The starting design is a 64-residue helical minibinder that rests mainly its second and fourth helices against its target, a ferritin-like domain-containing protein from Bacteroidota. None of the binders here has been made or tested, and all structures and binding outcomes are predictions.

Starting binder: GSSSAEEAFEALSPADRRRVEAALRDNAEFYKKNDPAIYEAQVKKAGGKEGKDLILAFFRMFFS

Target: MKNLEELFEHQLQDLYSAESQLVKALPKMVENANDAKLKKAFEDHLEETKEHKTRLEEICKELKIDPKEETCKAMQGLVKEASDFMKEVKDKEVLDAGIIAEAQRVEHYEISGYGTAVRYAKELGHKDIAKKLQKTLDEEYNADKVLNDLAEKRLNRKAK

Co-folded model of the target and the binder:
């Protein structure tokens, strides 16, 4: 890896692995969530995440790179942590609180990853690709906002 | 590993390195505000120091 173009390609491949793993993990998060709004948030985000994965495939095709060259180790860790948590916890309130926290860590990773990818795309003159990546970044920010609002409502209820 | 990420970072031209550092500073600020536990984990990996070592810790986070 010698230049910004190759680093950008690596970032795209890392994100493709992350999105692929999240597509597999989100159905389990829907199943384990108890709050109806939390389930809905995960269902909606699953459909968005499938589109994010497809968008990366299109970008990689345009750049003539194989999206499957890398495995995102960071997302492997996040998904395993969430999976282990969901297997261990029985209390519905504790489970929902922890699932929100784990999901927010996932979204923060994706926000940072796509933010980096957008910056690299712009610096490299890939303007149309940068717009596609920005659309995904905006959707990840919104997914995190939804989760943060759900977490805040729970804290306000418990504080009373 | 960490030697692979450091080699990639050091191989960048000065211009490309500045662009990468800018992205990593944005990421560090994002985590400091939004996920302090992750930020502090990166500070620990950097030996408790902010600066270049912290930037490299964040670079490693996205480097498979």
């Amino acid at each position: 890896m010698k230049n910004l173009e190759e680093l950008f390609e690596h970032q795209l491949q890392d994100l493709y692995s992350a999105e692929s793993q999240l597509v597999k993990a989100l159905p389990k998060m829907v199943e384990n969530a108890n709050d109806a709004k939390l389930k809905k948030a995960f269902e909606d985000h699953l459909e968005e995440t499938k589109e994010h994965k497809t968008r990366l495939e299109e970008i990689c095709k345009e750049l003539k790179i194989d999206p499957k060259e890398e495995t995102c180790k960071a997302m492997q860790g996040l998904v395993k942590e969430a999976s282990d948590f969901m297997k261990e916890v029985k209390d519905k309130e504790v489970l929902d609180a922890g699932i929100i926290a784990e999901a927010q860590r996932v979204e923060h990773y994706e926000i940072s990853g796509y933010g980096t990818a957008v910056r690299y795309a712009k610096e490299l003159g890939h303007k149309d690709i940068a717009k596609k990546l920005q659309k995904t970044l905006d959707e990840e920010y919104n997914a995190d906002k939804v989760l943060n609002d759900l977490a805040e409502k729970r804290l306000n209820r418990k504080a009373k | 590993g960490s030697s692979s990420a450091e080699e990639a970072f050091e191989a960048l031209s000065p211009a490309d390195r500045r662009r990468v550092e800018a992205a990593l500073r944005d990421n560090a600020e994002f985590y400091k505000k939004n996920d302090p536990a992750i930020y502090e984990a990166q500070v620990k990996k950097a030996g408790g120091k902010e600066g270049k070592d912290l930037i490299l810790a964040f670079f490693r986070m996205f480097f498979s």

Along binder helix 2, D16, R19 and V20 meet a patch formed by target L4, L7, Y120 and E123, while D26 pairs with target R119. Further on, binder N27, F30, Y31 and the loop residue D35 cover the target helix from H108 to T116. From helix 4, F59, F62 and F63 reach target L7, Y109 and M1, respectively. Each round makes changes to the working design, the best binder so far.

## Round 1: A11E, A22Y, A23Y, N27S

With A11E, A22Y, A23Y and N27S, the modelled interface deteriorates sharply. Binder Y23 gains packing against target R119 and Y120 and a hydrogen bond to E123, while positions 11 and 22 stay peripheral. The shorter S27 hydrogen-bonds to target S112 and T116 but no longer packs against S112. These contacts do not readily explain so large a setback.

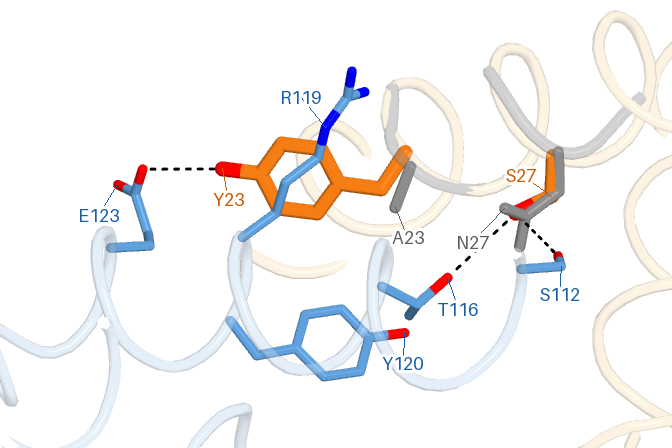
A23Y and N27S near target S112, T116, R119, Y120 and E123, with old side chains gray, new ones orange and target residues blue. Only one of the repeated predictions is pictured each time, with dashes for its possible hydrogen bonds; a bond that most other predictions lack is treated as absent in the text.

## Round 2: L12F, R19E, N27T, Y31H

Combining L12F, R19E, N27T and Y31H brings a large deterioration. Binder E19 replaces a salt bridge to target E123 with a likely repulsion. T27 loses the hydrogen bond to target T116, and H31 bonds to target S112 instead of the backbone of H108 and Y109. Broader packing by F12 on the target's first residues apparently cannot compensate.

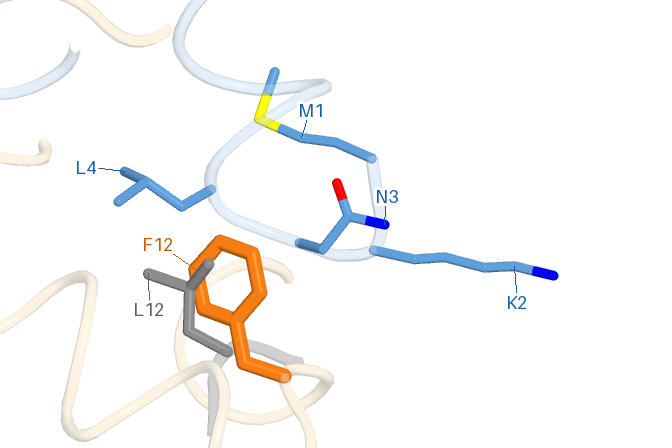
L12F beside target M1, K2, N3 and L4.

## Round 3: N27D, F62H

After N27D and F62H, the modelled interface deteriorates. Binder D27 moves its hydrogen bond from target T116 to S112. H62 bonds to target Y109 and S112 and reaches Q11, but leaves G113. The new bonds may not repay the cost of stripping water from two more polar side chains.

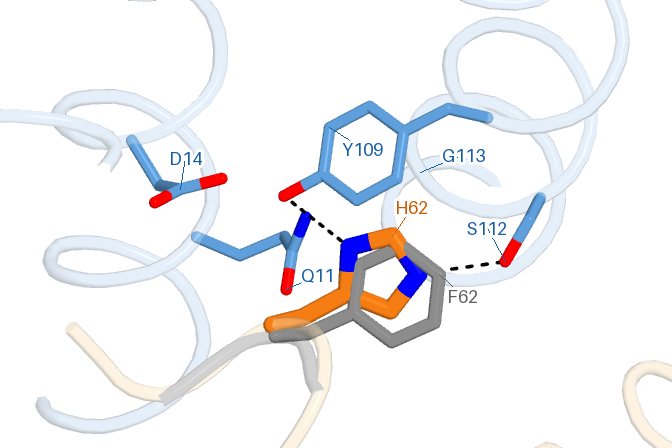
F62H among target Q11, Y109, S112 and G113.

## Round 4: R19F, F63V

R19F and F63V together improve the modelled interface, and both enter the working design. Binder F19 gives up the salt bridge to target E123 but extends its packing from L4 and E123 to R119 and Y120. A nonpolar group plausibly suits this patch, since even arginine and glutamate offer hydrocarbon stems. V63 keeps target M1 and adds H10, so either change may be responsible.

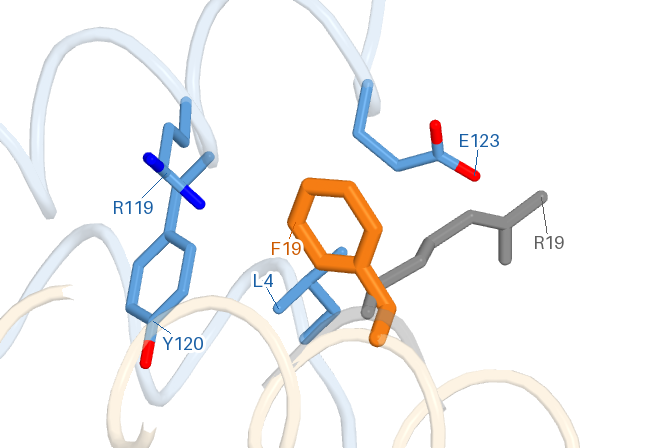
R19F against target L4, R119, Y120 and E123.

## Round 5: V20W, F30N

V20W with F30N makes the modelled interface deteriorate severely, and the binder can no longer be placed reliably. Tryptophan may be too bulky where V20 fits against target L7 and Y120. Asparagine, meanwhile, removes the ring that covers target H108 and I111.

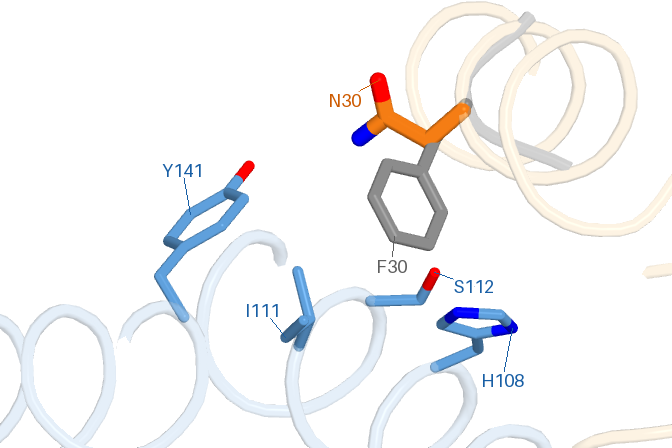
F30N laid onto the working design's pose, near target H108, I111 and Y141.

## Round 6: N27L, F30M

The pair N27L and F30M also causes a steep deterioration, leaving the binding arrangement uncertain. Leucine cannot reproduce the hydrogen bond from binder N27 to target T116. Methionine stays hydrophobic, but its flexible chain may cover target H108 and I111 less well than a flat ring.

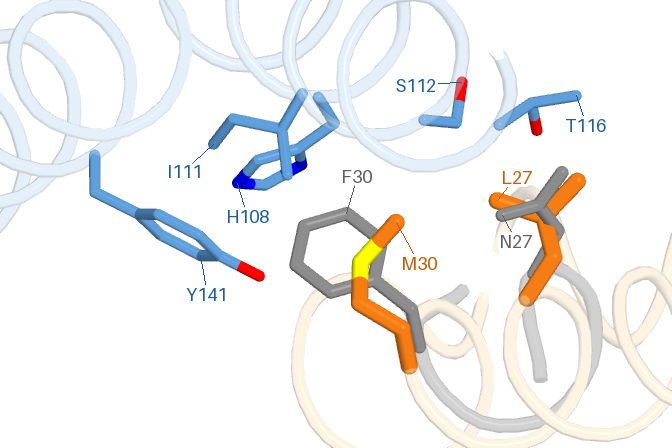
F30M and N27L with target H108, I111, S112 and T116.

## Round 7: D16I, F19Y, F30K, I38V

Under D16I, F19Y, F30K and I38V, the modelled interface deteriorates greatly, and the binder sits differently. Its I16 and Y19 leave the target L4 patch for a surface around I100 and A151, and K30 pairs with target D91. V38 loses touch with target R105. Removing both the D16 hydrogen bond and the F30 ring may release the binder from its original site.

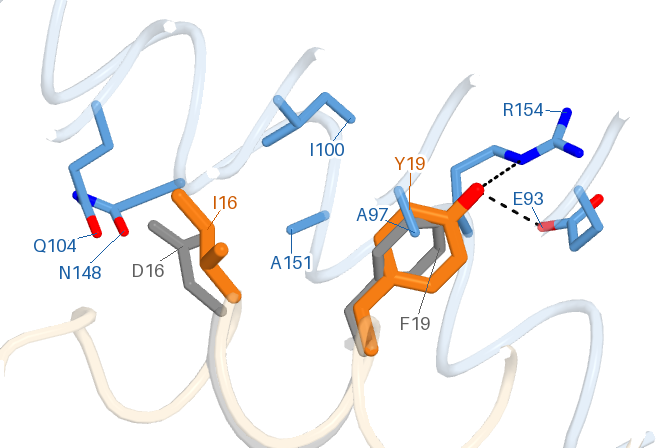
F19Y and D16I near target I100, A151 and R154, with the old binder laid onto the new pose.

## Round 8: D26A, F30W, Y31H, F62L

D26A, F30W, Y31H and F62L produce a major deterioration, with no dependable placement. Alanine cannot keep the salt bridge to target R119, and three aromatic binder residues facing target H108 to S112 change shape at once. Their separate effects cannot be untangled.

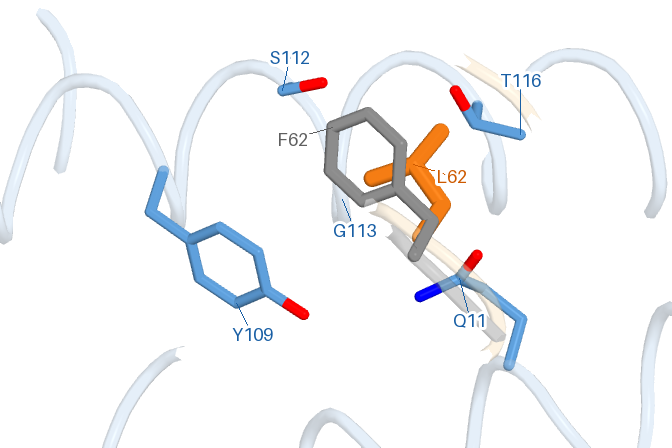
F62L near target Q11, Y109, S112 and G113.

## Round 9: A8L, A15E, F19R, N34H

When A8L, A15E, F19R and N34H are applied, the modelled interface deteriorates. Binder R19 recovers its salt bridge to target E123 but surrenders packing on R119 and Y120. The other three positions keep their previous roles, although some contacts shift elsewhere. Read with round 4, this suggests that broad packing at position 19 is worth more than the charge pair.

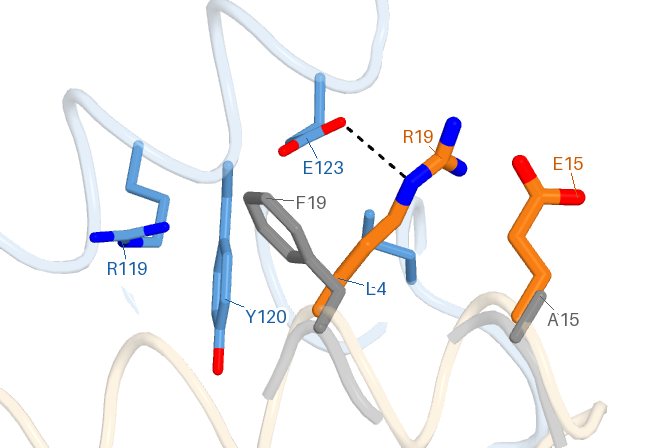
F19R and A15E, shown with target L4, R119, Y120 and E123.

## Round 10: F19Y, N27L, Y31V, N34Y

F19Y, N27L, Y31V and N34Y lead to a severe deterioration and no trustworthy pose. Binder L27 and V31 lack the polar groups that bond to target T116 and the backbone of H108 and Y109. That is a plausible cause, though the two new tyrosines could contribute.

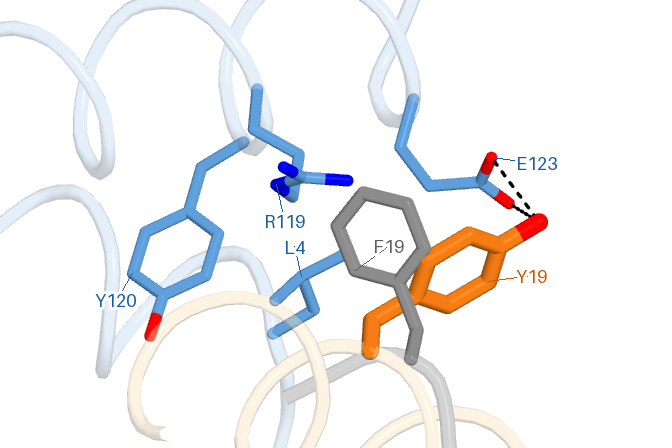
F19Y with target L4, R119, Y120 and E123.

## Round 11: A11S, F19I, I38V

With A11S, F19I and I38V, the modelled interface improves, and all three are carried forward. Binder I19 meets the same target residues as F19, so reaching them needs no ring. S11 remains marginal, V38 eases away from target R105, and binder L12 takes over from V20 against target L7. Isoleucine may simply fit better, but the contacts do not identify the source of the gain.

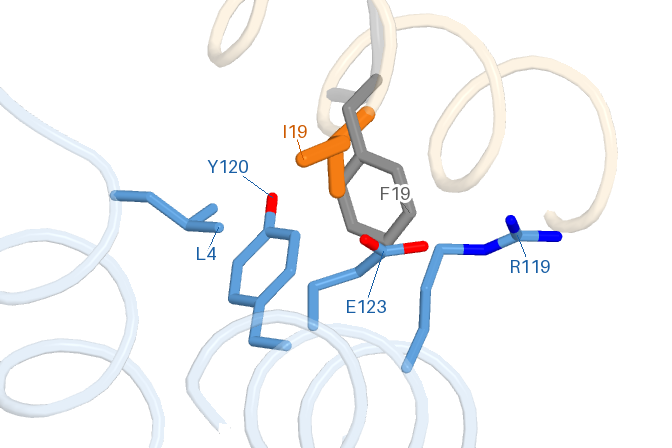
F19I against target L4, R119, Y120 and E123.

## Round 12: A22G, D35L

A22G plus D35L makes the modelled interface deteriorate sharply. Binder D35 hydrogen-bonds to target H108 and lies against it, whereas L35 meets target L78 in an altered pose. Position 22 has little contact to lose, but glycine could loosen helix 2.

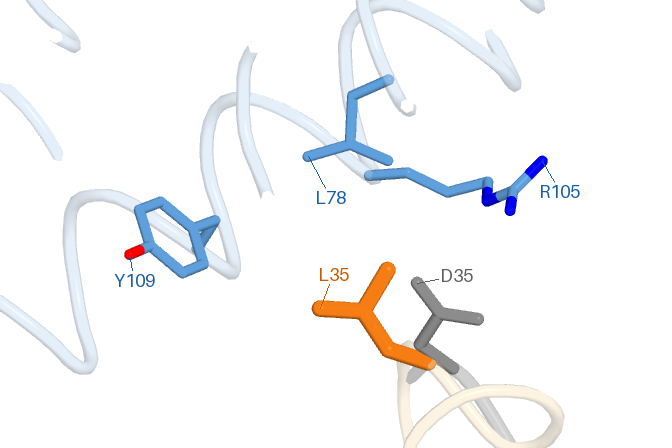
D35L near target L78, R105 and Y109, with the old binder laid onto the new pose.

## Round 13: I19R, V20N, N27Q, Y31N

Following I19R, V20N, N27Q and Y31N, the deterioration is large and the binder's position is unresolved. Two hydrophobic residues facing target Y120 become polar. Lengthening binder residue 27 and shortening residue 31 probably also disturbs their hydrogen bonds to target T116 and Y109, since such bonds depend on reach as well as chemistry.

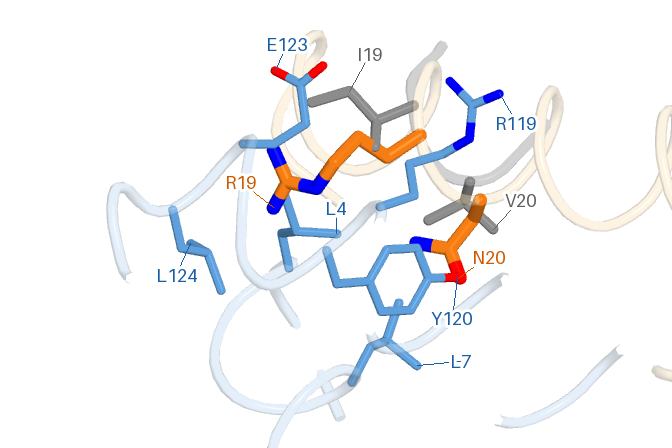
I19R and V20N laid onto the working design's pose, near target L4, L7, Y120 and E123.

## Round 14: F30Y, S64Q

F30Y and S64Q leave the modelled interface essentially unchanged, and neither is kept. Binder Y30 covers target H108 and I111 as phenylalanine does, suggesting that their shared ring is what counts. Position 64 only grazes the target with either residue.

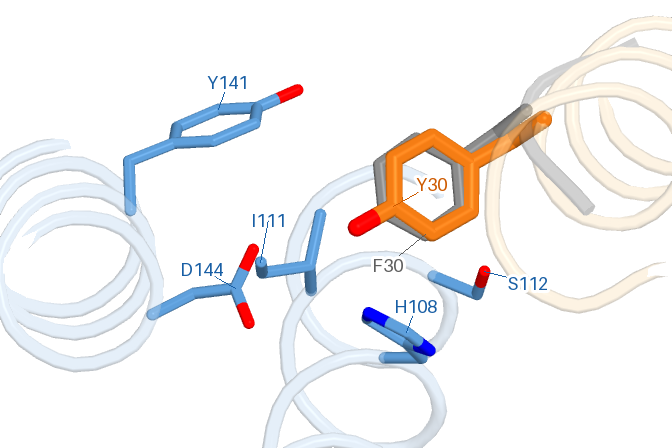
F30Y beside target H108, I111, Y141 and D144.

## Round 15: Y31S, N34Y, F62N, V63N

With Y31S, N34Y, F62N and V63N in place, the modelled interface deteriorates drastically, and no convincing pose emerges. The binder loses the Y31 ring from target H108, the F62 ring from target Y109 and S112, and a nonpolar partner for target M1. Small polar replacements probably leave too little surface to pack.

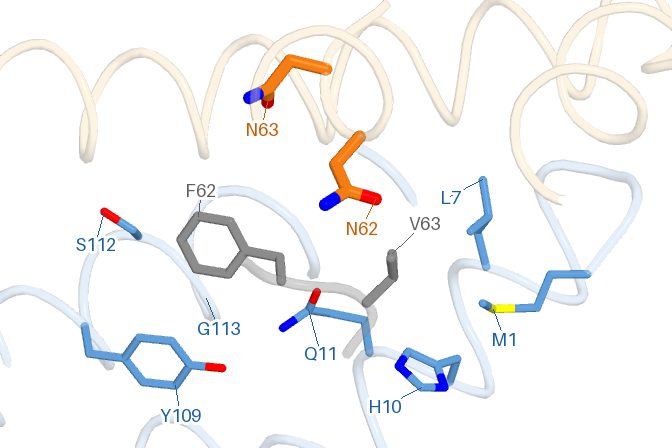
F62N and V63N laid onto the working design's pose, near target M1, H10, Y109 and S112.

## Round 16: A8V, L24M, D26E, N34H

A8V, L24M, D26E and N34H improve the modelled interface and join the working design. Binder V8 now rests against target M1, M24 brushes target T116 and Y120, and the longer E26 preserves the salt bridge to target R119. H34 still only skims target H108. Elsewhere, binder F30 gains target Y141, and F62 regains target G113. The benefit may be a closer overall fit, and no single change can claim it.

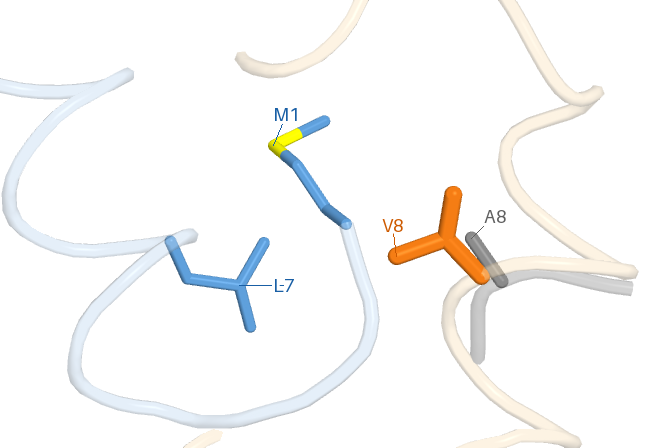
A8V next to target M1 and L7.

## Round 17: I19F, Q42K, G47K

Introducing I19F, Q42K and G47K causes the modelled interface to deteriorate. Binder F19 retains packing only on target E123, losing L4, R119 and Y120. Neither lysine makes lasting contact, which points toward position 19, although indirect effects of the added charge remain possible.

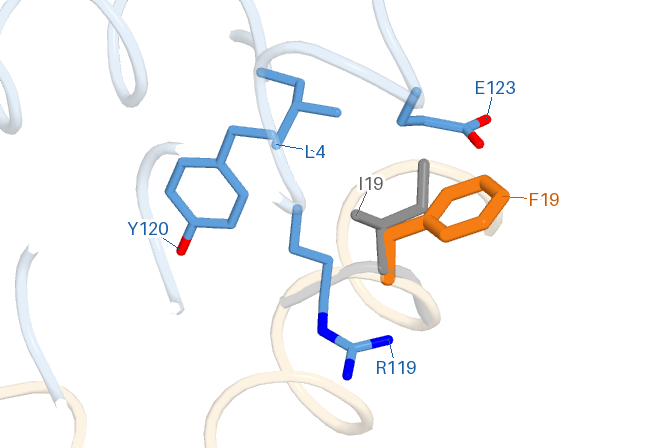
I19F with target L4, R119, Y120 and E123.

## Round 18: I19F, S64Q

Pairing I19F with S64Q again brings a deterioration. This time binder F19 keeps all of isoleucine's partners and Q64 stays peripheral, so lost contacts do not explain it. Because S64Q is part of the neutral pair in round 14, the likelier inference is that isoleucine suits position 19 better.

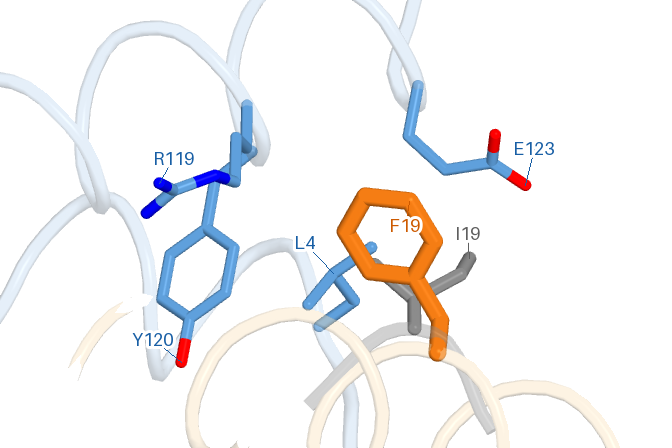
I19F amid target L4, R119, Y120 and E123.

## The final design and what the target wants

The best design is the one from round 16, with a modelled interface greatly improved over the start. It carries A8V, A11S, R19I, L24M, D26E, N34H, I38V and F63V.

Final binder: GSSSAEEVFESLSPADRRIVEAAMRENAEFYKKHDPAVYEAQVKKAGGKEGKDLILAFFRMFVS

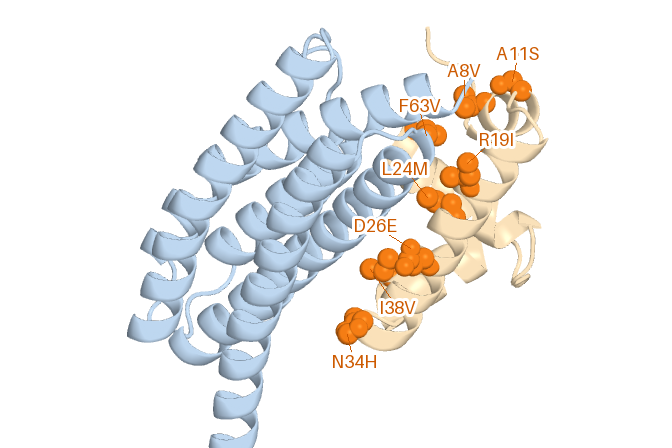
The final complex, with the target pale blue, the binder pale orange and side chains that differ from the start as orange spheres.

The predictions favor a binder that covers two neighbouring areas. At the target patch around L4 and Y120, they favor hydrophobic residues at binder positions 19 and 20. At 19, isoleucine appears preferable to phenylalanine, and phenylalanine to arginine. Acidic residues flank this patch, with binder D16 bonding to the backbone of target L4 and E26 pairing with target R119. Nearby, nonpolar binder residues at 8, 12, 59 and 63 cover target M1 and L7.

Along target H108 to T116, the predictions favor keeping the binder's original side chains: asparagine at 27, tyrosine at 31 and aspartate at 35 for hydrogen bonds, and phenylalanine at 30 and 62 for packing. Tyrosine also seems acceptable at 30.

The changes always come in groups, so these preferences are inferences. With that caution, the predictions argue against removing those rings, altering the reach of those hydrogen-bonding side chains, placing a negative charge beside target E123, or putting glycine within binder helix 2.